The starting design was a nanobody modelled against the protein adenylyltransferase MntA from Thermococcus cleftensis, with CDR2 beside a target strand and CDR3 over a neighbouring helix. All structures and binding outcomes were predicted computationally, not measured.

Target sequence: MAMLTLEEIESILTAHKKELRERFGVREIGVFGSYVRGEAKEDSDVDILVDFEEIPSLLKFIELEEYLEALLGLRVDLVMKSSLKSGIAKTVLREVVYV

Starting nanobody, numbered sequentially: QVQLVESGGGLVQAGGSLRLSCAASGFTISNYLMAWFRRAPGKEREFVAAITRRSFDTFYTDSVKGRFTISRDHAKNTVSLQMNSLRPEDTAVYYCAARRLGYGGVGLEEFDYWGQGTRVTVSA

Computed backbone of the complex, before any changes:
């Protein structure tokens, strides 16, 4: 499995924004973590921050995470923006790159 | 060897509280979606609550929303279920379960590992 650059990840997500919004109710989506900091390794998960129009069911959340893994060919760690704890929210929100 | 061990079940009166714990060994819970299911006598197993692997996202079945809280402790490698305002219909064997994401189907029954269960009985 070849690594993707941050720019490639952003391009893929941008190309699918309509489906993300319409099928999954995604209002905002961005990348954070090691891919943004330039520290990603071949086995790194892609950290994705998502905000929804409505909080999804567990099933829909799992479907979205698997959908993103299929698009990127990489493991995805999907995090809801509404669930960030105040202790780490500042760091994540400072570095996140929205698409 | 992977193992999930539930504890904290028991007998409690309606309106009371219990805290269930699930200790994991052989794997790190931060890499898994962790969940609680329950099976009442004569009924099928049903989803109760879940917490995502590396985030703080939690999900609950409607009948327990506002009464139950799932949480995890990475240092102890445990998942807990705080159960408040208990009702007789909460009587069941409670099972801890773990699921890898990105592996096969999308149903909740796709959990890879299961504990043996801890019994909760809520008397009127």
């Amino acid at each position: 499995m070849a690594m993707l650059t941050l720019e490639e990840i952003e391009s893929i997500l941008t190309a699918h924004k309509k489906e993300l919004r319409e099928r999954f109710g995604v209002r905002e989506i961005g990348v954070f973590g090691s891919y943004v900091r330039g520290e990603a390794k071949e086995d790194s998960d892609v950290d994705i921050l998502v905000d929804f129009e409505e909080i999804p069911s567990l099933l829909k959340f799992i479907e979205l995470e698997e959908y993103l893994e299929a698009l990127l060919g990489l493991r995805v760690d999907l995090v809801m923006k509404s669930s960030l704890k105040s202790g780490i929210a500042k760091t994540v929100l400072r570095e996140v790159v929205y698409v | 060897q992977v193992q999930l061990v539930e504890s904290g079940g028991g007998l409690v009166q309606a309106g009371g509280s219990l805290r269930l714990s699930c200790a994991a060994s052989g794997f790190t819970i931060s890499n898994y979606l962790m969940a609680w299911f329950r099976r009442a006598p004569g009924k099928e197993r049903e989803f109760v609550a879940a917490i995502t692997r590396r985030s703080f996202d939690t999900f609950y079945t409607d009948s327990v929303k506002g009464r139950f809280t799932i949480s995890r402790d990475h240092a102890k490698n445990t998942v807990s279920l705080q159960m408040n305002s208990l009702r007789p219909e909460d009587t069941a064997v409670y099972y801890c379960a773990a699921r890898r994401l990105g592996y096969g189907g999308v149903g909740l029954e796709e959990f890879d590992y299961w504990g043996q269960g801890t019994r909760v009985t809520v008397s009127a």

Binder Phe47, Thr52, Phe59 and Leu101 covered a hydrophobic patch around target Leu58, Phe61, Ile62 and Met80. Binder Arg54 formed salt bridges with target Asp47 and Asp77, while binder Asp57 hydrogen-bonded to target Ser83 and the Met80 backbone.

Tyr103Gly/Gly104Arg/Val106Thr/Gly107Ser altered CDR3 residues of which only Val106 grazed the target, at Glu66. The predicted outcome relative to the start was a wash, and the mutant was set aside. Thr106 packed against target Glu63, while Arg104 and Ser107 brushed target Glu66 and Leu59, contacts apparently too peripheral to matter.

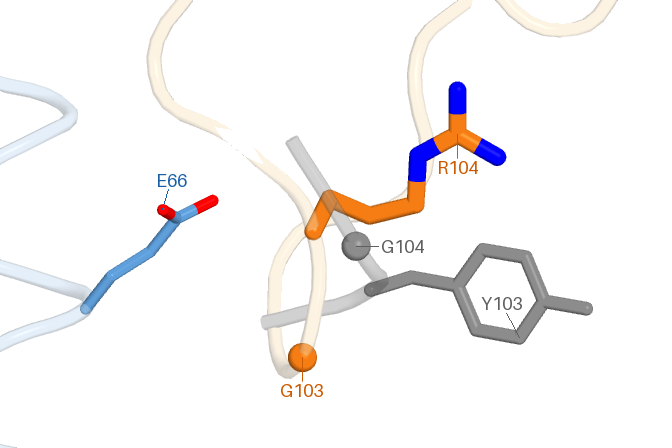
Tyr103Gly/Gly104Arg near target Glu66, with old side chains gray, new ones orange and target residues blue. These views use one predicted model apiece and draw its polar contacts as dashes; the text goes by what most predictions agree on, which may be fewer bonds.

In Arg53Lys/Phe56Leu/Leu101Ile/Val106Leu, the original residues had respectively contacted the target's Val76 backbone, Ile88, Ile62 and, faintly, Glu66. Set against the start, its predicted binding was indistinguishable, and it was not kept. Lys53 paired with target Glu65 and Leu106 reached target Leu58, perhaps offsetting the lost backbone bond and packing.

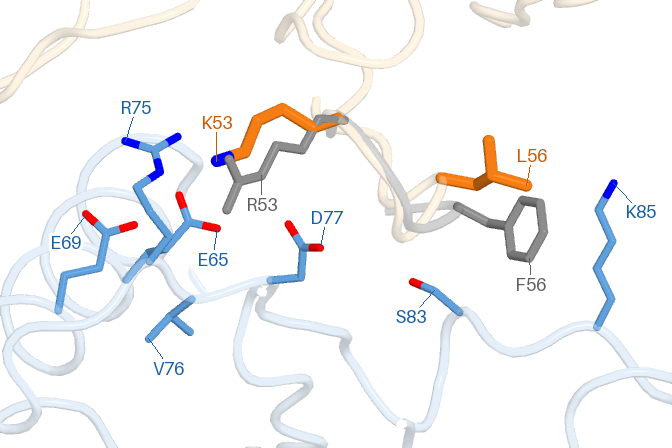
Arg53Lys/Phe56Leu with target Glu65, Arg75, Val76 and Lys85.

Thr52Phe/Phe56Asn replaced CDR2 residues resting on target Phe61 and Ile88. The modelled interaction was greatly weakened, and the mutant was dropped. No reliable pose emerged; crowding at position 52, lost hydrophobic contact at 56, or both could have been responsible.

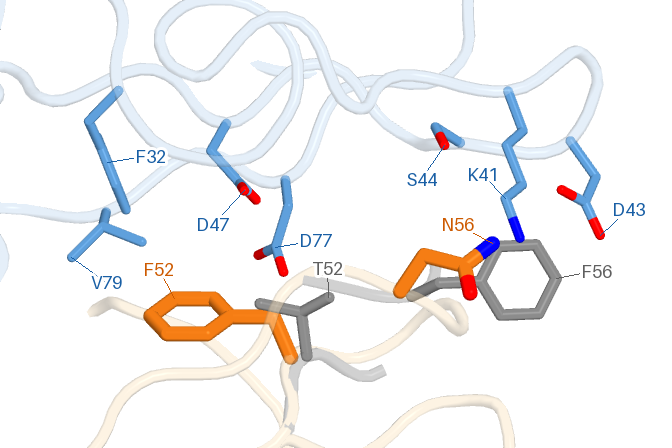
Thr52Phe/Phe56Asn, with the old binder overlaid on the new pose, near target Asp47, Asp77 and Val79.

Ile29Phe/Arg99Met/Tyr103Gly/Gly104Arg changed CDR1 and CDR3 residues of which only Arg99 had steady contacts, packing against target Ile62 and pairing with Glu66. The predicted outcome was a slight gain, making this the best design so far. Met99 kept the Ile62 contact, the Gly103 backbone hydrogen-bonded to target Glu66, and Arg104 grazed that glutamate. A nonpolar side chain plausibly sufficed beside Ile62, although no mutation was isolated.

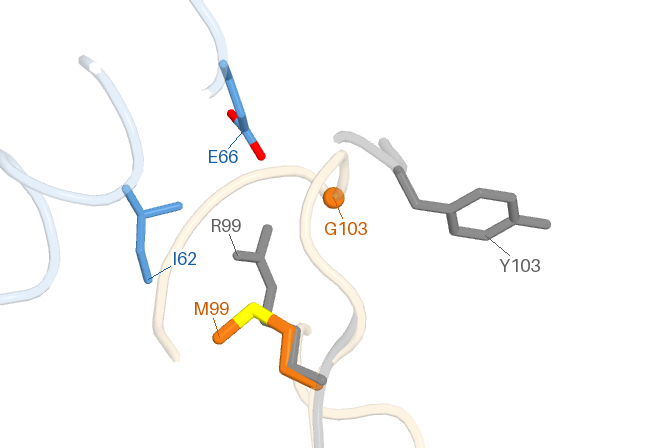
Arg99Met/Tyr103Gly with target Ile62 and Glu66.

Phe56Ile/Asp57Ser/Arg104Gly/Gly105Ile replaced Phe56, which lay on target Val79 and Ile88, Asp57, which bonded to target Met80 and Ser83, and two residues skimming the helix. Against the best design so far, its predicted binding was inferior, and it was discarded. Ile56 retained only Val79 and Ser57 only the Met80 backbone bond, suggesting that the smaller side chains underfilled this site.

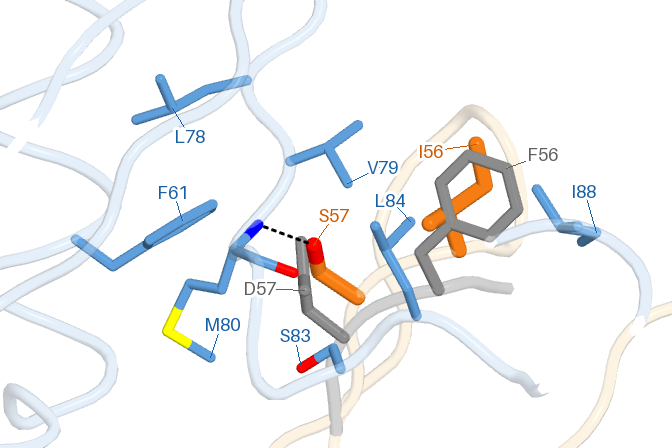
Phe56Ile/Asp57Ser with target Val79, Met80, Ser83 and Ile88.

Glu110Asp shortened a CDR3 side chain that had no stable target contact. The modelled interaction was preserved, and the mutant was not adopted. Asp110 also stayed clear of the target, consistent with an unimportant change in length.

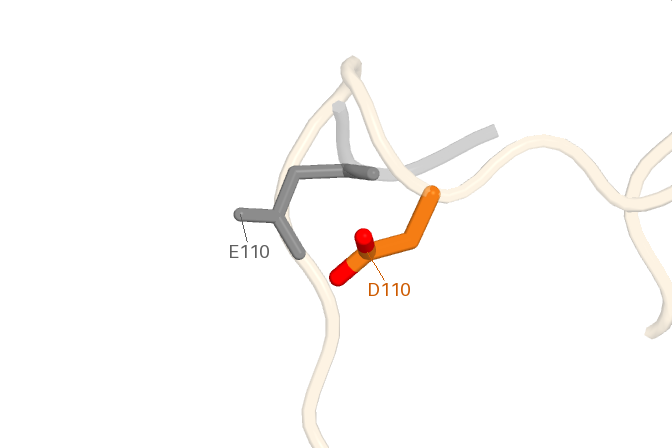
Glu110Asp, with no target residue near enough to show.

Asn31Trp/Arg54Tyr/Asp57Phe/Phe59Met changed a noncontacting CDR1 residue and the CDR2 partners of target Asp77, Ser83 and the hydrophobic patch. The predicted outcome was a large loss, and the mutant was rejected. It could not be placed with confidence, possibly because aromatic rings could not reproduce the salt bridge and hydrogen bonds.

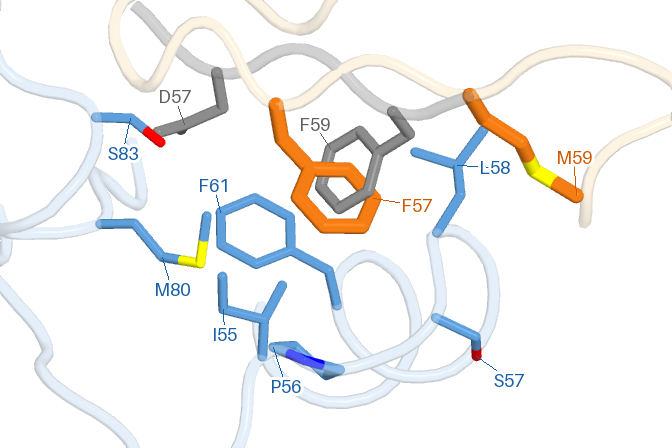
Asp57Phe/Phe59Met with target Leu58, Phe61, Met80 and Ser83.

Leu101Pro/Val106Thr replaced two CDR3 residues touching target Ile62, with Val106 also covering target Leu58 and Leu59. Its predicted binding fell below that of the best design so far, which was retained. Pro101 made no lasting contact and Thr106 only brushed Leu58, so reduced hydrophobic cover of the helix was a possible cause in this background.

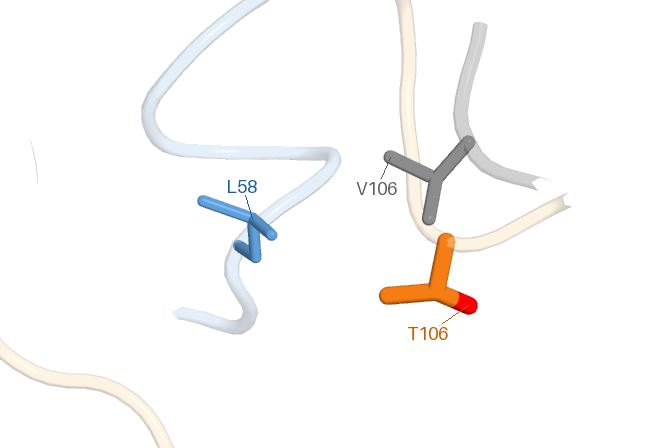
Val106Thr near target Leu58, with the old binder overlaid on the new pose.

Gly103Ala/Val106Phe enlarged the glycine bonded to target Glu66 and the valine on target Leu58, Leu59 and Ile62. The modelled interaction was weakened, and neither mutation was kept. Ala103 preserved the backbone bond, while Phe106 held both leucines but lost Ile62. The added bulk may have fitted the helix less well.

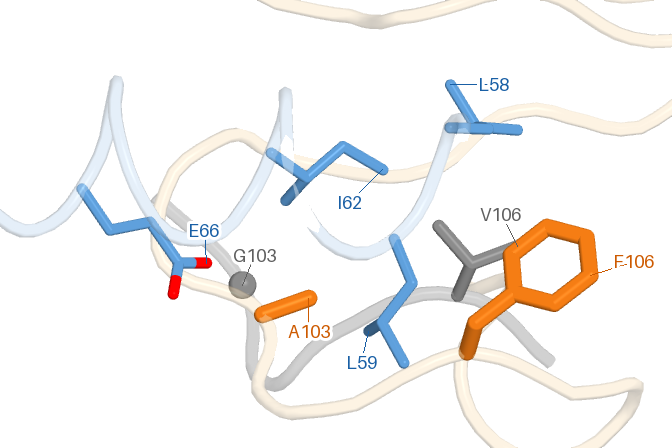
Gly103Ala/Val106Phe with target Leu58, Leu59, Ile62 and Glu66.

Ser55Gly/Leu101Pro/Val106Thr/Glu110Asp revisited the two residues on target Ile62, along with noncontacting Ser55 and Glu110. The predicted outcome was a gain, and all four mutations were carried forward. Pro101 now lay against target Arg75 and binder Arg53 against target Asp77, while Thr106 was disengaged. Leu101Pro/Val106Thr had been unfavorable and Glu110Asp neutral, so Gly55 may have let CDR2 settle differently, though the effect could have required the combination.

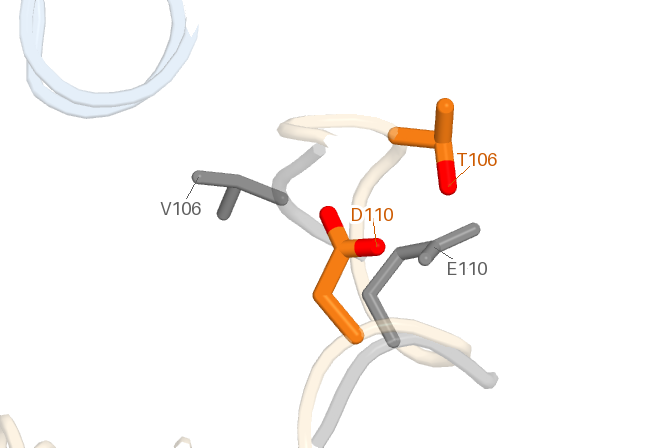
Val106Thr/Glu110Asp, with the old binder overlaid on the new pose and no target residue within range.

Leu108Pro changed a CDR3 residue that by then had no persistent target contact. Set against the best design so far, its predicted binding was slightly superior, and it was adopted. Pro108 made no contact either, but binder Thr106 settled onto target Leu58 and Leu59, suggesting that proline's restricted backbone helped shape the loop.

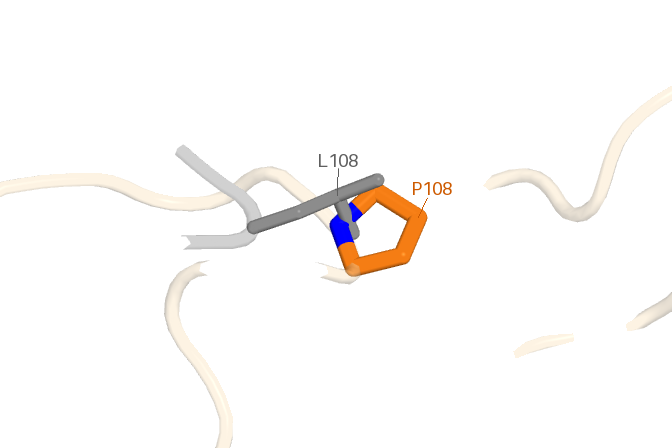
Leu108Pro, with no target residue close enough to draw.

Arg53Phe/Arg54Lys/Phe59Trp/Thr106Met replaced the arginines paired with target Asp45, Asp47 and Asp77, plus two residues on target Leu58. The modelled interaction was severely weakened, and the mutant was dropped. Its pose was uncertain; poorer charge pairing and crowding of the hydrophobic patch were both plausible causes.

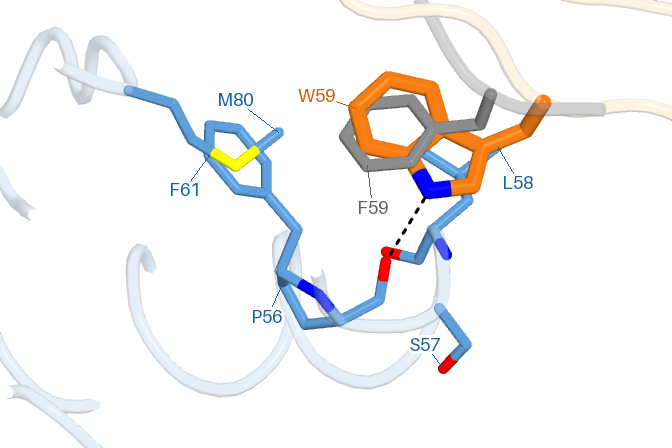
Phe59Trp with target Ser57, Leu58, Phe61 and Met80.

Asp57Asn/Met99Asp/Phe111Tyr/Asp112Leu altered the partners of target Ser83 and Ile62 and two noncontacting CDR3 residues. The predicted outcome was a large loss, and nothing was retained. Asn57 traded the Ser83 bond for one to the target Leu78 backbone, Asp99 left Ile62, and Tyr111 grazed target Leu58. A carboxylate at 99 probably suited this hydrophobic and acidic helix poorly, but its effect was not isolated.

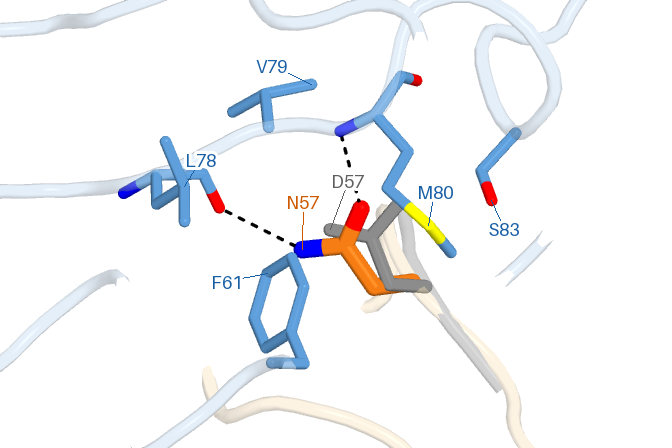
Asp57Asn with target Leu78, Met80 and Ser83.

Arg53Tyr/Arg104Tyr removed one arginine paired with target Asp45 and Asp77 and another skimming target Glu66. Its predicted binding was far inferior to that of the best design so far, which stood. No dependable pose was obtained, conceivably because the acidic surface called for positive charge.

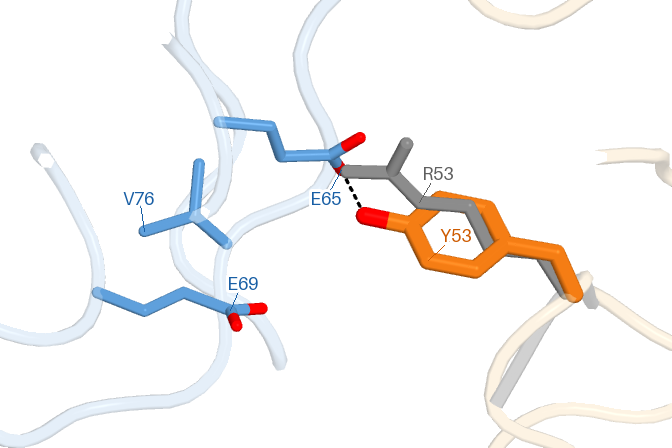
Arg53Tyr near target Glu65, Glu69 and Val76, with the old binder overlaid on the new pose.

Phe111Tyr/Asp112Ala changed two residues near the end of CDR3, neither in steady contact with the target. The modelled interaction was slightly strengthened, and both mutations were kept. Tyr111 brushed target Leu58, and binder Arg104 gained packing against target Leu59 and Ile62. The benefit may have been indirect, through loop repositioning or less negative charge near an acidic target.

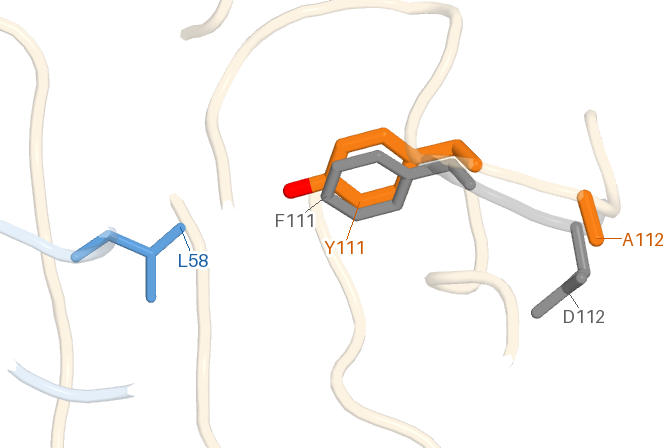
Phe111Tyr/Asp112Ala with target Leu58.

Arg54Tyr/Asp57Phe/Phe59Tyr/Tyr111Met replaced the polar partners of target Asp47, Asp77 and Ser83, and two residues at target Leu58. The predicted outcome was a large loss, and the mutant was rejected. Like the earlier mutant containing Arg54Tyr/Asp57Phe, it lacked a trustworthy pose, again suggesting that these polar contacts helped position CDR2.

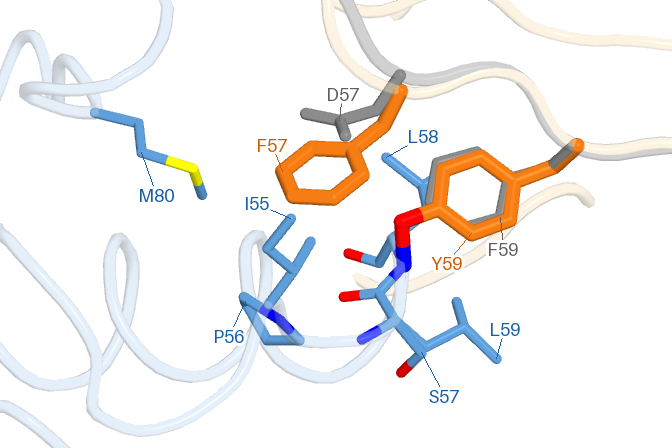
Asp57Phe/Phe59Tyr near target Ser57, Leu58 and Met80, with the old binder overlaid on the new pose.

Arg53Asn/Phe56Ser/Asp57His/Arg104Lys changed three CDR2 residues lying along the target strand from Val76 to Met80, and Arg104, now paired with target Glu63 and Glu66. Against the best design so far, its predicted binding was far inferior, and it was discarded. The pose was too uncertain to assign contacts, although disrupted strand recognition seemed likely.

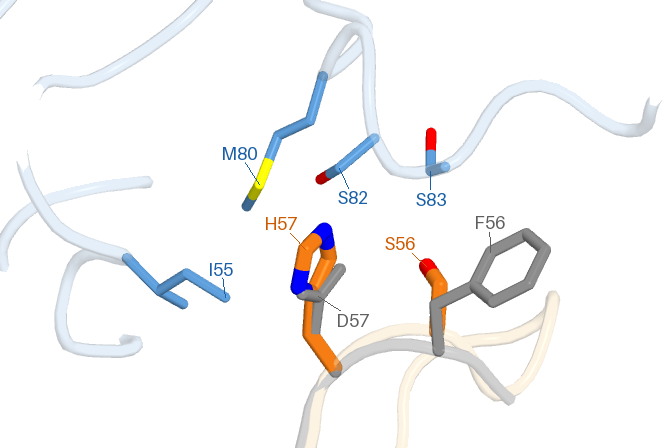
Phe56Ser/Asp57His near target Met80, Ser82 and Ser83, with the old binder overlaid on the new pose.

Arg54Asn/Phe56Asn/Arg104Met/Gly105Tyr replaced the arginines paired with target Asp47, Asp77, Glu63 and Glu66, the ring on target Val79 and Ile88, and a glycine grazing target Leu58. The modelled interaction was greatly weakened, and the mutant was not kept. Asn54 hydrogen-bonded to Asp77, Asn56 bonded to the target Met80 backbone, and Met104 and Tyr105 lay against the helix. These neutral contacts apparently could not replace the lost salt bridges, which included that of binder Arg53 to Asp77.

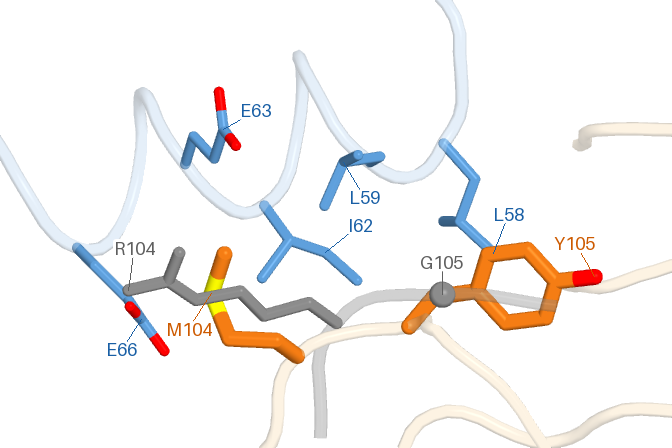
Arg104Met/Gly105Tyr with target Leu58, Glu63 and Glu66.

The best design overall carried Ile29Phe/Ser55Gly/Arg99Met/Leu101Pro/Tyr103Gly/Gly104Arg/Val106Thr/Leu108Pro/Glu110Asp/Phe111Tyr/Asp112Ala. It was predicted to bind far better than the start, with a confidently modelled interface.

Final sequence: QVQLVESGGGLVQAGGSLRLSCAASGFTFSNYLMAWFRRAPGKEREFVAAITRRGFDTFYTDSVKGRFTISRDHAKNTVSLQMNSLRPEDTAVYYCAAMRPGGRGTGPEDYAYWGQGTRVTVSA

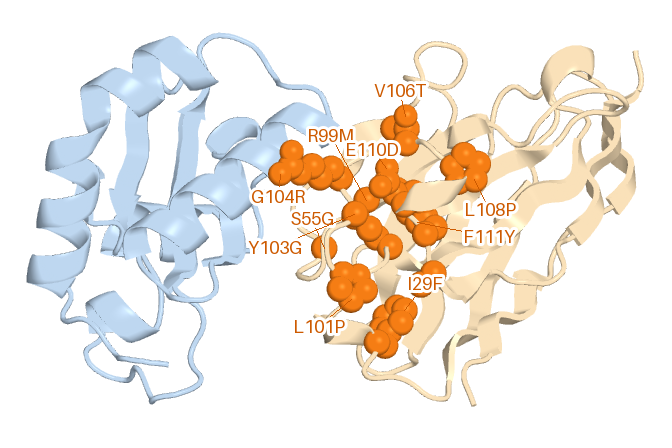
The final complex, with the target pale blue, the binder pale orange and side chains differing from the start as orange spheres.

Overall, the predictions favored a hydrophobic centre flanked by positive charge. Binder Phe47, Thr52, Phe59 and Met99 covered target Leu58, Phe61, Met80 and Ile62, and binder Phe56 covered target Val79 and Ile88. Around them, binder Arg53, Arg54 and Arg104 paired with target carboxylates, with lysine tolerated at 53 in one combination, while binder Asp57 hydrogen-bonded to target Ser83 and the Met80 backbone. Predicted gains left the main CDR2 contact residues intact and seemed to come largely from adjusting the loops around them, as with proline at 108. Although the evidence came from combined mutations, the predictions argued against neutralizing those arginines, replacing Asp57, enlarging Thr52 or Phe59, making position 56 polar, or placing an acid at 99.